Researcher: The target is human protein timeless homolog, possibly just one domain of it. The site is a largely helical surface formed by both ends of the chain.

Target sequence: GSHMVLSNENLNQSLHQEGFSIPLLWLQNCLIRAADDREEDGCSQAVPLVPLTEENEEAMENEQFQQLLRKLGVRPPASGQETFWRIPAKLSPTQLRRAAASL

Starting minibinder: PSEEEIVKREAIKLLKRALDPKATKKDLKEALKFIKENFSSREVRMYAEALIKQLEYLEEFDEEVKSKVISTTKRFSRVVLRELESQ

Here is the predicted structure of the unmutated complex.
């Protein structure tokens, strides 16, 4: 609507220079959403990380990003049976929110 | 003043309040909510939303993580404020 118009390139660029990134934001959002869903439903299921942008697809192929995922307890796809990394069902809402905040 | 300038002035006011050493969690969240509701950048709005969510659960975190959430929120606020004031 009448949203303020700022130069997206300048602000996004400045945020990136200060260590903010689209793939880290995406990962944070996935973890928080999983935490909210598990708390609301009272049930936990493994949640696939489905990259819907080129930036997130590239991150999922990056070794350093994959090491981060392992550190957070995100599980790689099983050989030949799964396409995506998954947030395991065993992680509690508190653990997920702590993982998101650590980024 | 234009609508854009009015929004910019309010954002600067709220961000300066959020960066005050005496700022409360409410002050931090208020600045982020204004950004989420009024800025055009999707990425910026998504980051504001994520930080708001983390602040909502702040008291559940240990001191190390709590400090990280607050410092990240202030760092985000500082970058946005710097960009607004450079225009």
């Amino acid at each position: 609507g009448s949203h303020m118009v700022l130069s997206n390139e300048n602000l996004n660029q400045s945020l990136h220079q200060e260590g903010f990134s689209i793939p880290l934001l995406w990962l944070q959002n996935c973890l928080i959403r999983a935490a909210d869903d598990r708390e609301e439903d009272g049930c936990s299921q493994a949640v696939p990380l489905v990259p819907l942008t080129e930036e997130n697809e590239e991150a999922m192929e990056n070794e350093q990003f994959q090491q981060l995922l392992r550190k957070l307890g995100v599980r790689p796809p099983a050989s030949g049976q799964e396409t995506f990394w998954r947030i395991p069902a065993k992680l509690s809402p508190t653990q997920l929110r702590r993982a998101a905040a650590s980024l | 003043p234009s609508e854009e300038e009015i929004v910019k002035r309010e954002a600067i006011k709220l961000l300066k309040r959020a960066l005050d050493p005496k700022a409360t969690k409410k002050d931090l969240k208020e600045a982020l909510k204004f950004i989420k509701e009024n800025f055009s950048s999707r990425e910026v709005r998504m980051y504001a939303e994520a930080l708001i969510k983390q602040l909502e659960y702040l008291e559940e975190f240990d001191e190390e993580v709590k400090s990280k959430v607050i410092s990240t929120t202030k760092r985000f606020s500082r970058v946005v404020l710097r960009e607004l004031e450079s225009q």

Modeller: Every structure and effect here comes from comparing computed models, and nothing is measured. Substituted residues are the binder's, and the partners they touch are the target's.

Researcher: Do E37R, F39D, E43T and Y47K make a better binder? E37 hydrogen-bonds to H3, and E43 to H16. F39 rests against M4, L6 and L11, and Y47 against F20 and L25.

Modeller: No, a worse one is predicted. R37 has no steady partner, D39 keeps only L6, T43 grazes the target, and K47 meets L15, F20 and L25. Charges probably suit these nonpolar patches poorly.

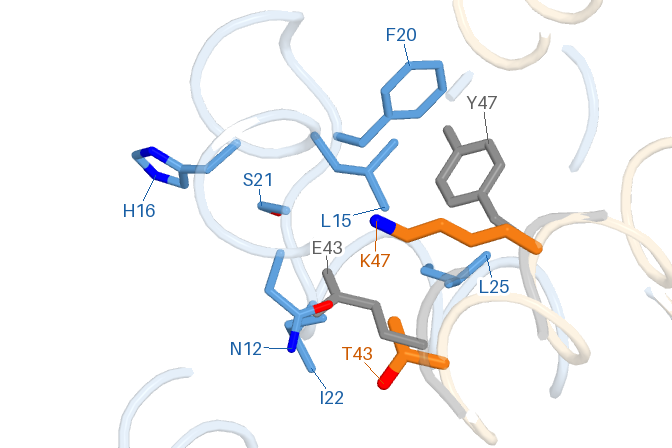
Y47K and E43T near target H16, F20 and L25, with old side chains gray, new ones orange and target residues blue. Dashes in these pictures mark polar contacts in a single prediction; a bond that most other predictions lack is treated as absent in the text.

Researcher: How would Y47D, T72A, R82Y and L84I change the interaction? Y47 and T72 both touch F20, R82 pairs with E18, and L84 brushes M4 and L6.

Modeller: They are predicted to weaken it greatly, and no reliable pose emerges. A carboxylate facing F20 and L25 is one plausible cause.

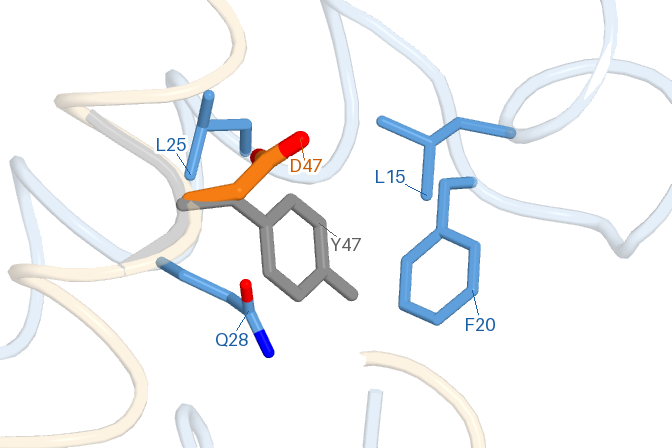
Y47D overlaid on the earlier pose, near target F20 and L25.

Researcher: E4 touches V5, F39 the M4, L6 and L11 patch, E43 H16 and I22, and K53 I32. True or false: E4Q, F39M, E43R and K53H change binding very little.

Modeller: False; predicted binding deteriorates sharply. The placement is too uncertain for contacts to explain why.

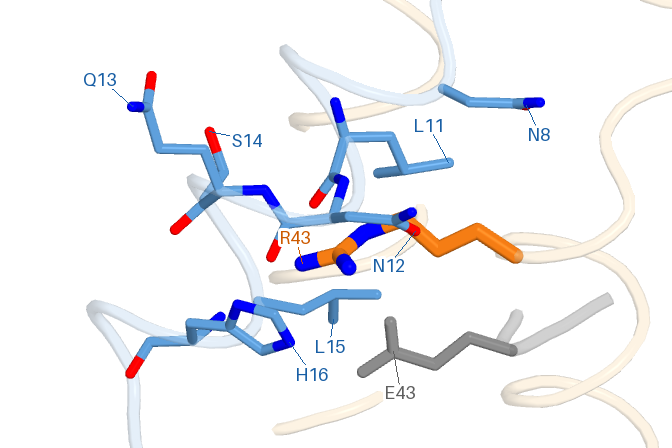
E43R overlaid on the earlier pose, near target N12 and H16.

Researcher: How would S40K, E43I, T73A and E83Y change engagement? S40 hydrogen-bonds to M4 and N8, E43 to H16, and E83 to S14. T73 has no steady partner.

Modeller: They strengthen predicted engagement, and this becomes the working design. K40 touches V5, I43 grazes N12 and L25, and A73 stays free. Y83 bonds to the S7 backbone and lies against N10 and L11, while the binder's Y47 gains a bond to the S21 backbone. Extra nonpolar contact may help, but no substitution is isolated.

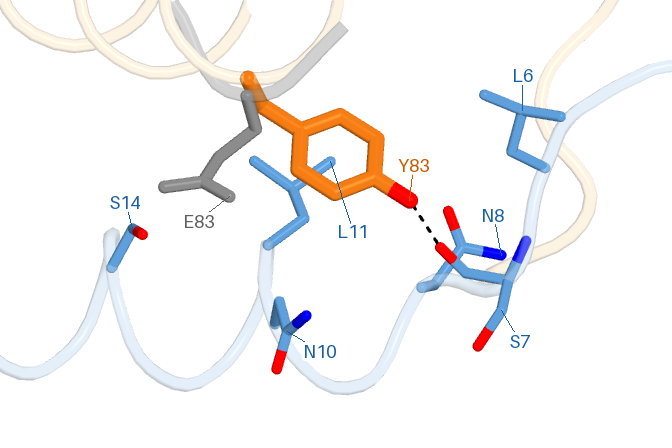
E83Y near target S7, N10, L11 and S14.

Researcher: After E4D and Y57L, does the binder attach better? E4 now lies against V5 and L6, and Y57 rests on R97 and hydrogen-bonds to it.

Modeller: No, it is predicted to attach far less well. D4 only grazes M4 and L6, L57 loses R97, and the binder's K53 loses a salt bridge to D36. Both replacements may simply be too short.

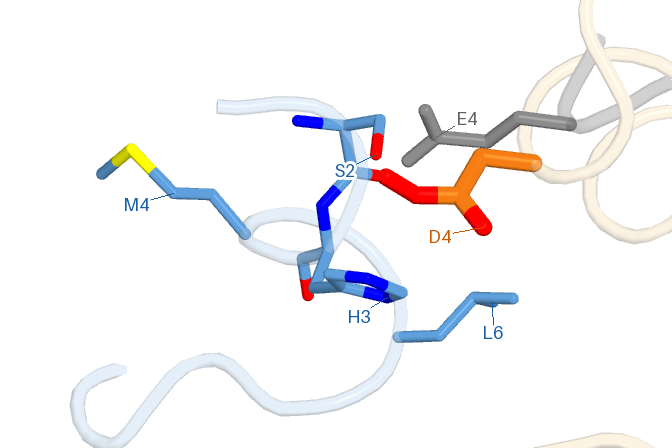
E4D near target M4 and L6, with the old binder overlaid on the new pose.

Researcher: Do I43A, D62T, R75S and F76K improve the binder? I43 grazes N12 and L25, D62 pairs with R98, R75 bonds to the E18 backbone and touches F20, and F76 covers L15 and F20.

Modeller: No, the prediction is far worse, with no dependable pose. Removing a salt bridge and putting a charge against L15 and F20 could both be costly.

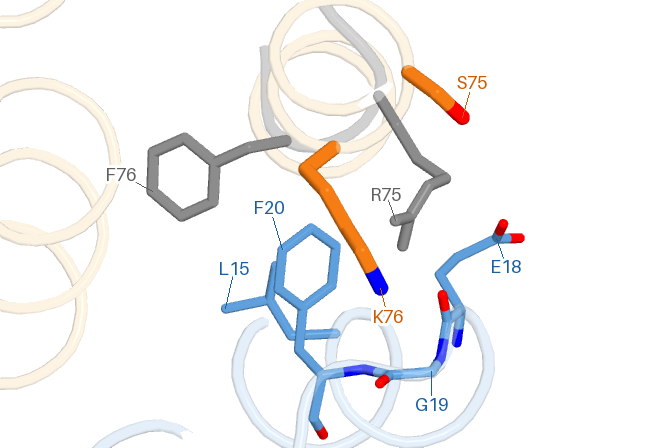
F76K and R75S overlaid on the earlier pose, near target L15, E18 and F20.

Researcher: How would M46E and Q54K change the interaction? M46 touches L25, and Q54 touches A101.

Modeller: They are predicted to strengthen it, so both join the working design. E46 keeps L25. K54 keeps A101 and hydrogen-bonds to Q28 and the A100 backbone, although the binder's Y57 loses its bond to R97. Lysine's reach probably helps it link the two ends of the target.

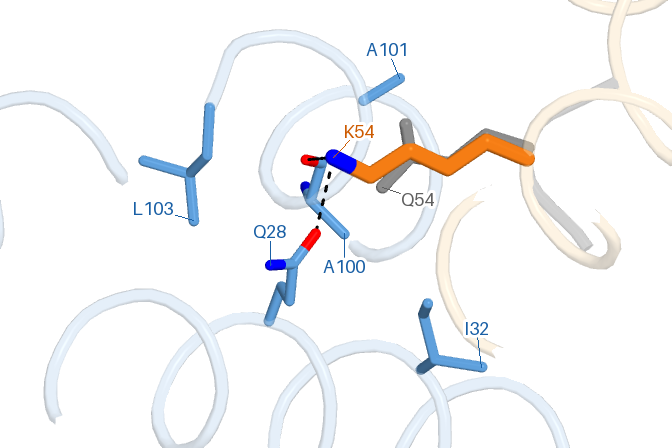
Q54K near target Q28, A100 and A101.

Researcher: Y47 contacts F20, S21 and L25, bonding to the backbone of the latter two, and V65 touches R98 and A101. True or false: Y47L and V65I change binding very little.

Modeller: False; predicted binding falls steeply. L47 keeps only L25, and I65 only A101. Leucine is nonpolar but lacks tyrosine's broad ring and hydroxyl, which likely matters here.

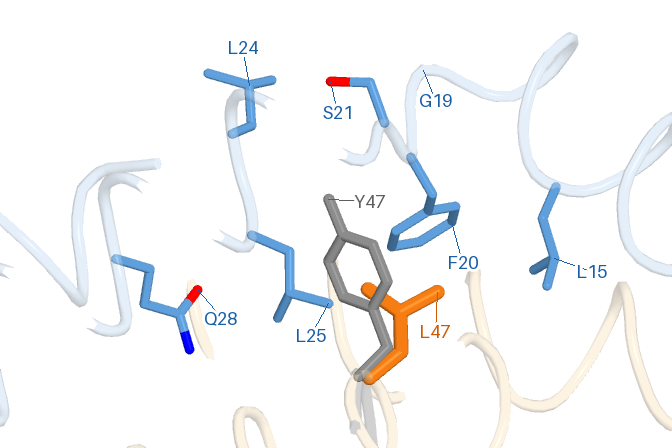
Y47L near target F20, S21 and L25.

Researcher: How would E37Q and A50E affect engagement? E37 brushes H3 and M4, and A50 sits against Q28.

Modeller: They weaken it in the prediction. Q37 has no steady contact, and E50 meets L25 instead of Q28. This spot may prefer something small and uncharged.

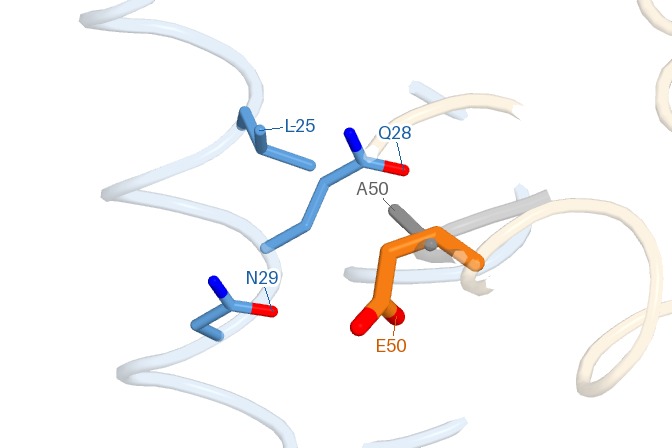
A50E near target L25, Q28 and N29.

Researcher: Does the binder attach better after Y47T and V79W? Y47 spans F20, S21 and L25, and V79 nestles among S14, L15 and E18.

Modeller: No, far less well in the model. T47 keeps F20 and L25 but loses both backbone hydrogen bonds. W79 adds L11, while the binder's S41 loses its bond to N12. The missing tyrosine is a likely cause, and tryptophan's bulk may contribute.

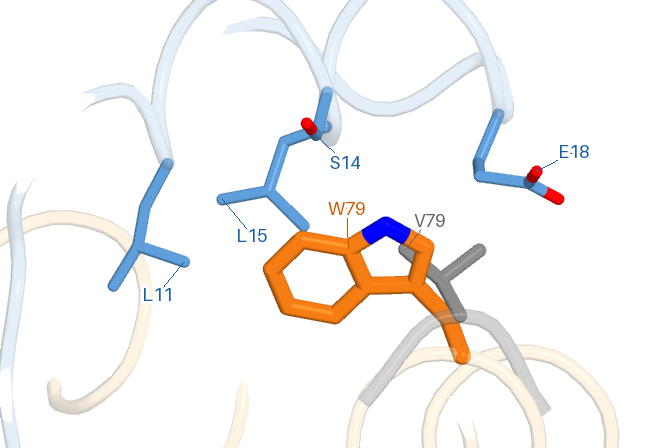
V79W near target L11, S14, L15 and E18.

Researcher: Do A23G, K40S, E46M and K54L make a better binder? A23 has no steady partner, K40 lies along M4, V5 and L6, E46 touches L25, and K54 bonds to Q28 and A100.

Modeller: No, a worse one is expected. G23 stays free and M46 keeps L25. S40 bonds to the L6 backbone but gives up the packing, while L54 touches I32, A100 and A101 without hydrogen bonds. Both lysines plausibly contribute.

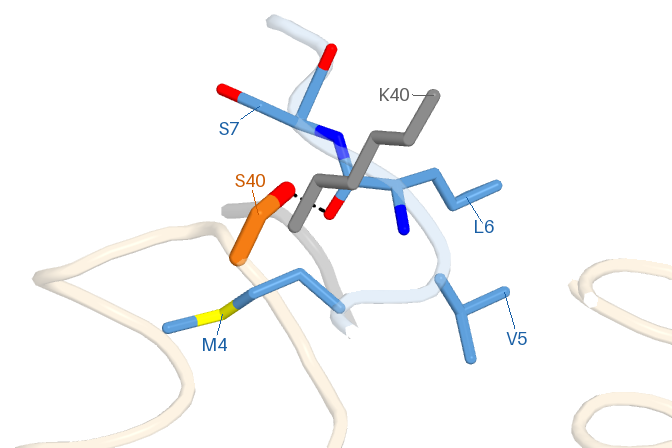
K40S near target M4, V5 and L6.

Researcher: What would K53L, E60L, F61H and V79Q do to the interaction? K53 grazes I32, and E60 grazes R97. F61 covers R97, R98 and A101, and V79 meets S14, L15 and E18.

Modeller: They are predicted to weaken it severely, leaving no trustworthy pose. More polar side chains at binder positions 61 and 79 may spoil the packing.

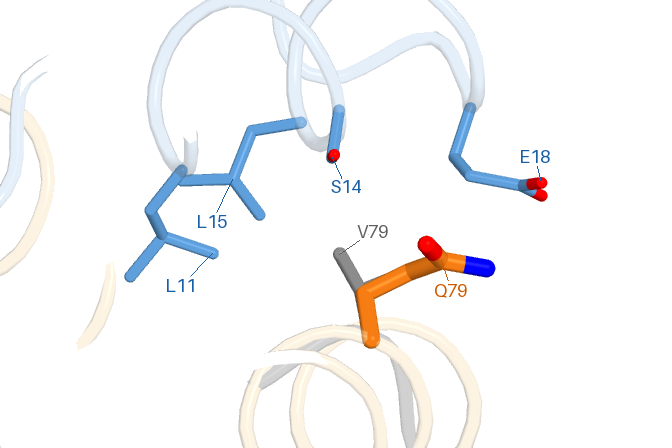
V79Q overlaid on the earlier pose, near target S14, L15 and E18.

Researcher: E46 touches L25, while R75 bonds to the E18 backbone and rests on F20. True or false: E46H and R75N change binding very little.

Modeller: False; modelled binding deteriorates. H46 and N75 only skim L25 and F20, respectively, and the E18 bond disappears. Asparagine is probably too short to replace arginine.

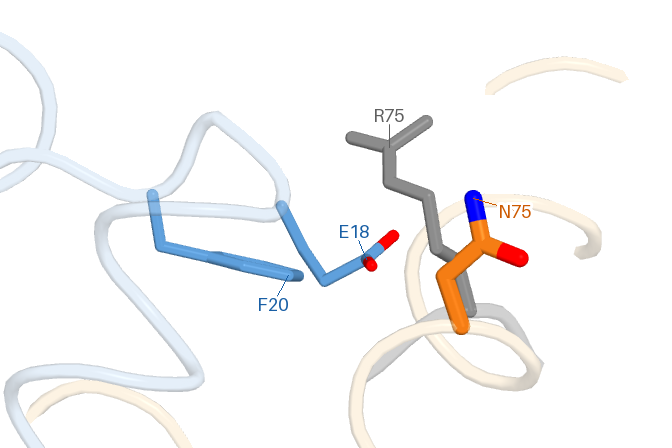
R75N near target E18 and F20.

Researcher: How would D20E, V65I, V79A and Y83H change engagement? D20 has no steady partner, V65 touches R98 and A101, and V79 meets S14, L15 and E18. Y83 bonds to the S7 backbone and touches N8 and L11.

Modeller: They weaken predicted engagement. E20 stays free, I65 adds S102, and H83 adds a bond to the E9 backbone. A79 keeps only E18, so lost packing on S14 and L15 may outweigh those gains.

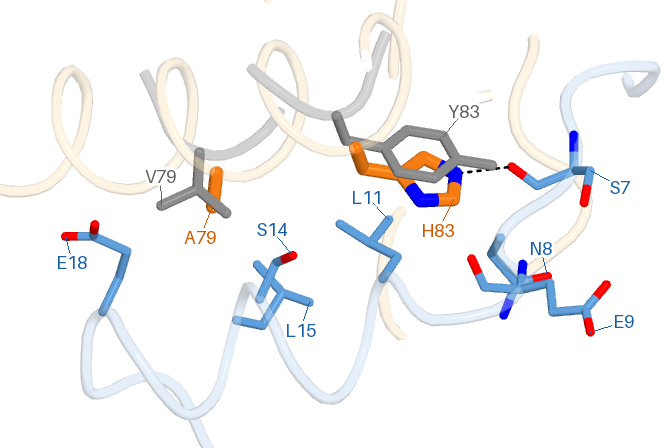
Y83H and V79A near target S7, E9, L15 and E18.

Researcher: After E56D, S71G, S77A and Y83E, does the binder attach better? Only Y83 has steady partners: S7, N8 and L11.

Modeller: No, it is predicted to attach about as before, and the working design stands. E83 keeps L11 and bonds to S14, while the other three stay free. Binder position 83 seems to accept either arrangement.

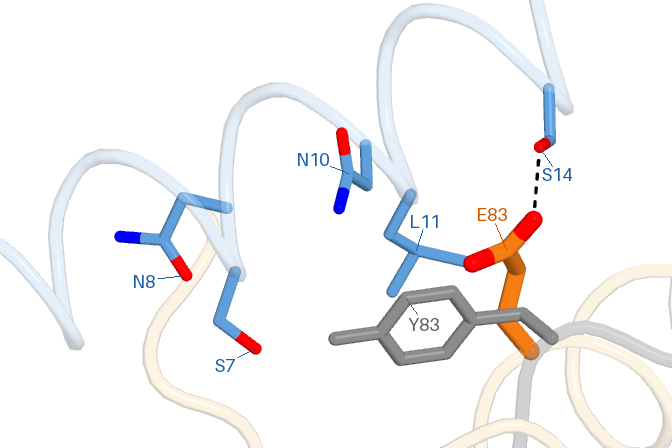
Y83E near target S7, L11 and S14.

Researcher: Do E3L, E49F, F61Y and V65I make a better binder? E3 grazes V5, and E49 has no steady partner. F61 and V65 both touch R98 and A101, and F61 also reaches R97.

Modeller: Yes, a better one is predicted, and all four are kept. L3 settles against V5, and F49 covers N29, I32 and R33. Y61 keeps only A101, while I65 keeps both partners. The binder's E46 gains hydrogen bonds to N29 and a salt bridge to R33. That newly covered patch probably helps, though the substitutions are not separated.

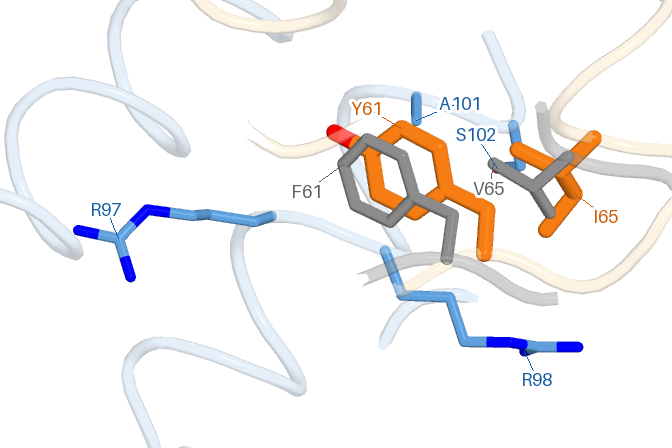
F61Y and V65I near target R97, R98 and A101.

Researcher: Which design is best overall?

Modeller: This last variant, which is predicted to bind far better than the start. It carries E3L, S40K, E43I, M46E, E49F, Q54K, F61Y, V65I, T73A and E83Y.

Final sequence: PSLEEIVKREAIKLLKRALDPKATKKDLKEALKFIKENFKSRIVREYAFALIKKLEYLEEYDEEIKSKVISTAKRFSRVVLRYLESQ

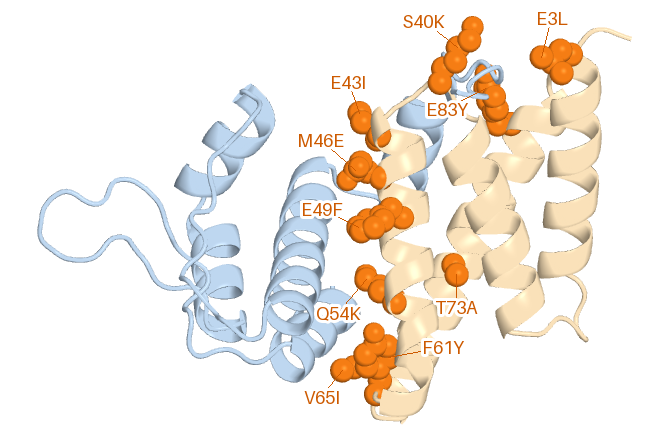
The final complex, with the target pale blue, the binder pale orange and changed side chains as orange spheres.

Researcher: What does this target want from a binder?

Modeller: The predictions favor nonpolar cover for the target's L11, L15, F20 and L25, supplied by the binder's F39, Y47, F76 and V79. Tyrosine at 47 has the strongest support, since every variant replacing it fares worse. Around that core, they favor long side chains: binder K40 along M4 to L6, K54 reaching Q28 and A100, and R75 reaching E18. The best design also sets aromatic F49 against I32 and Y57 against R97, with acidic E46 and D62 facing R33 and R98.

The predictions argue against charges at binder positions 39, 47, 50 and 76, and against shortening 4, 57 or 75 or replacing the compact V79. Position 83 looks more tolerant. Because the substitutions come in groups, each single-position preference remains an inference.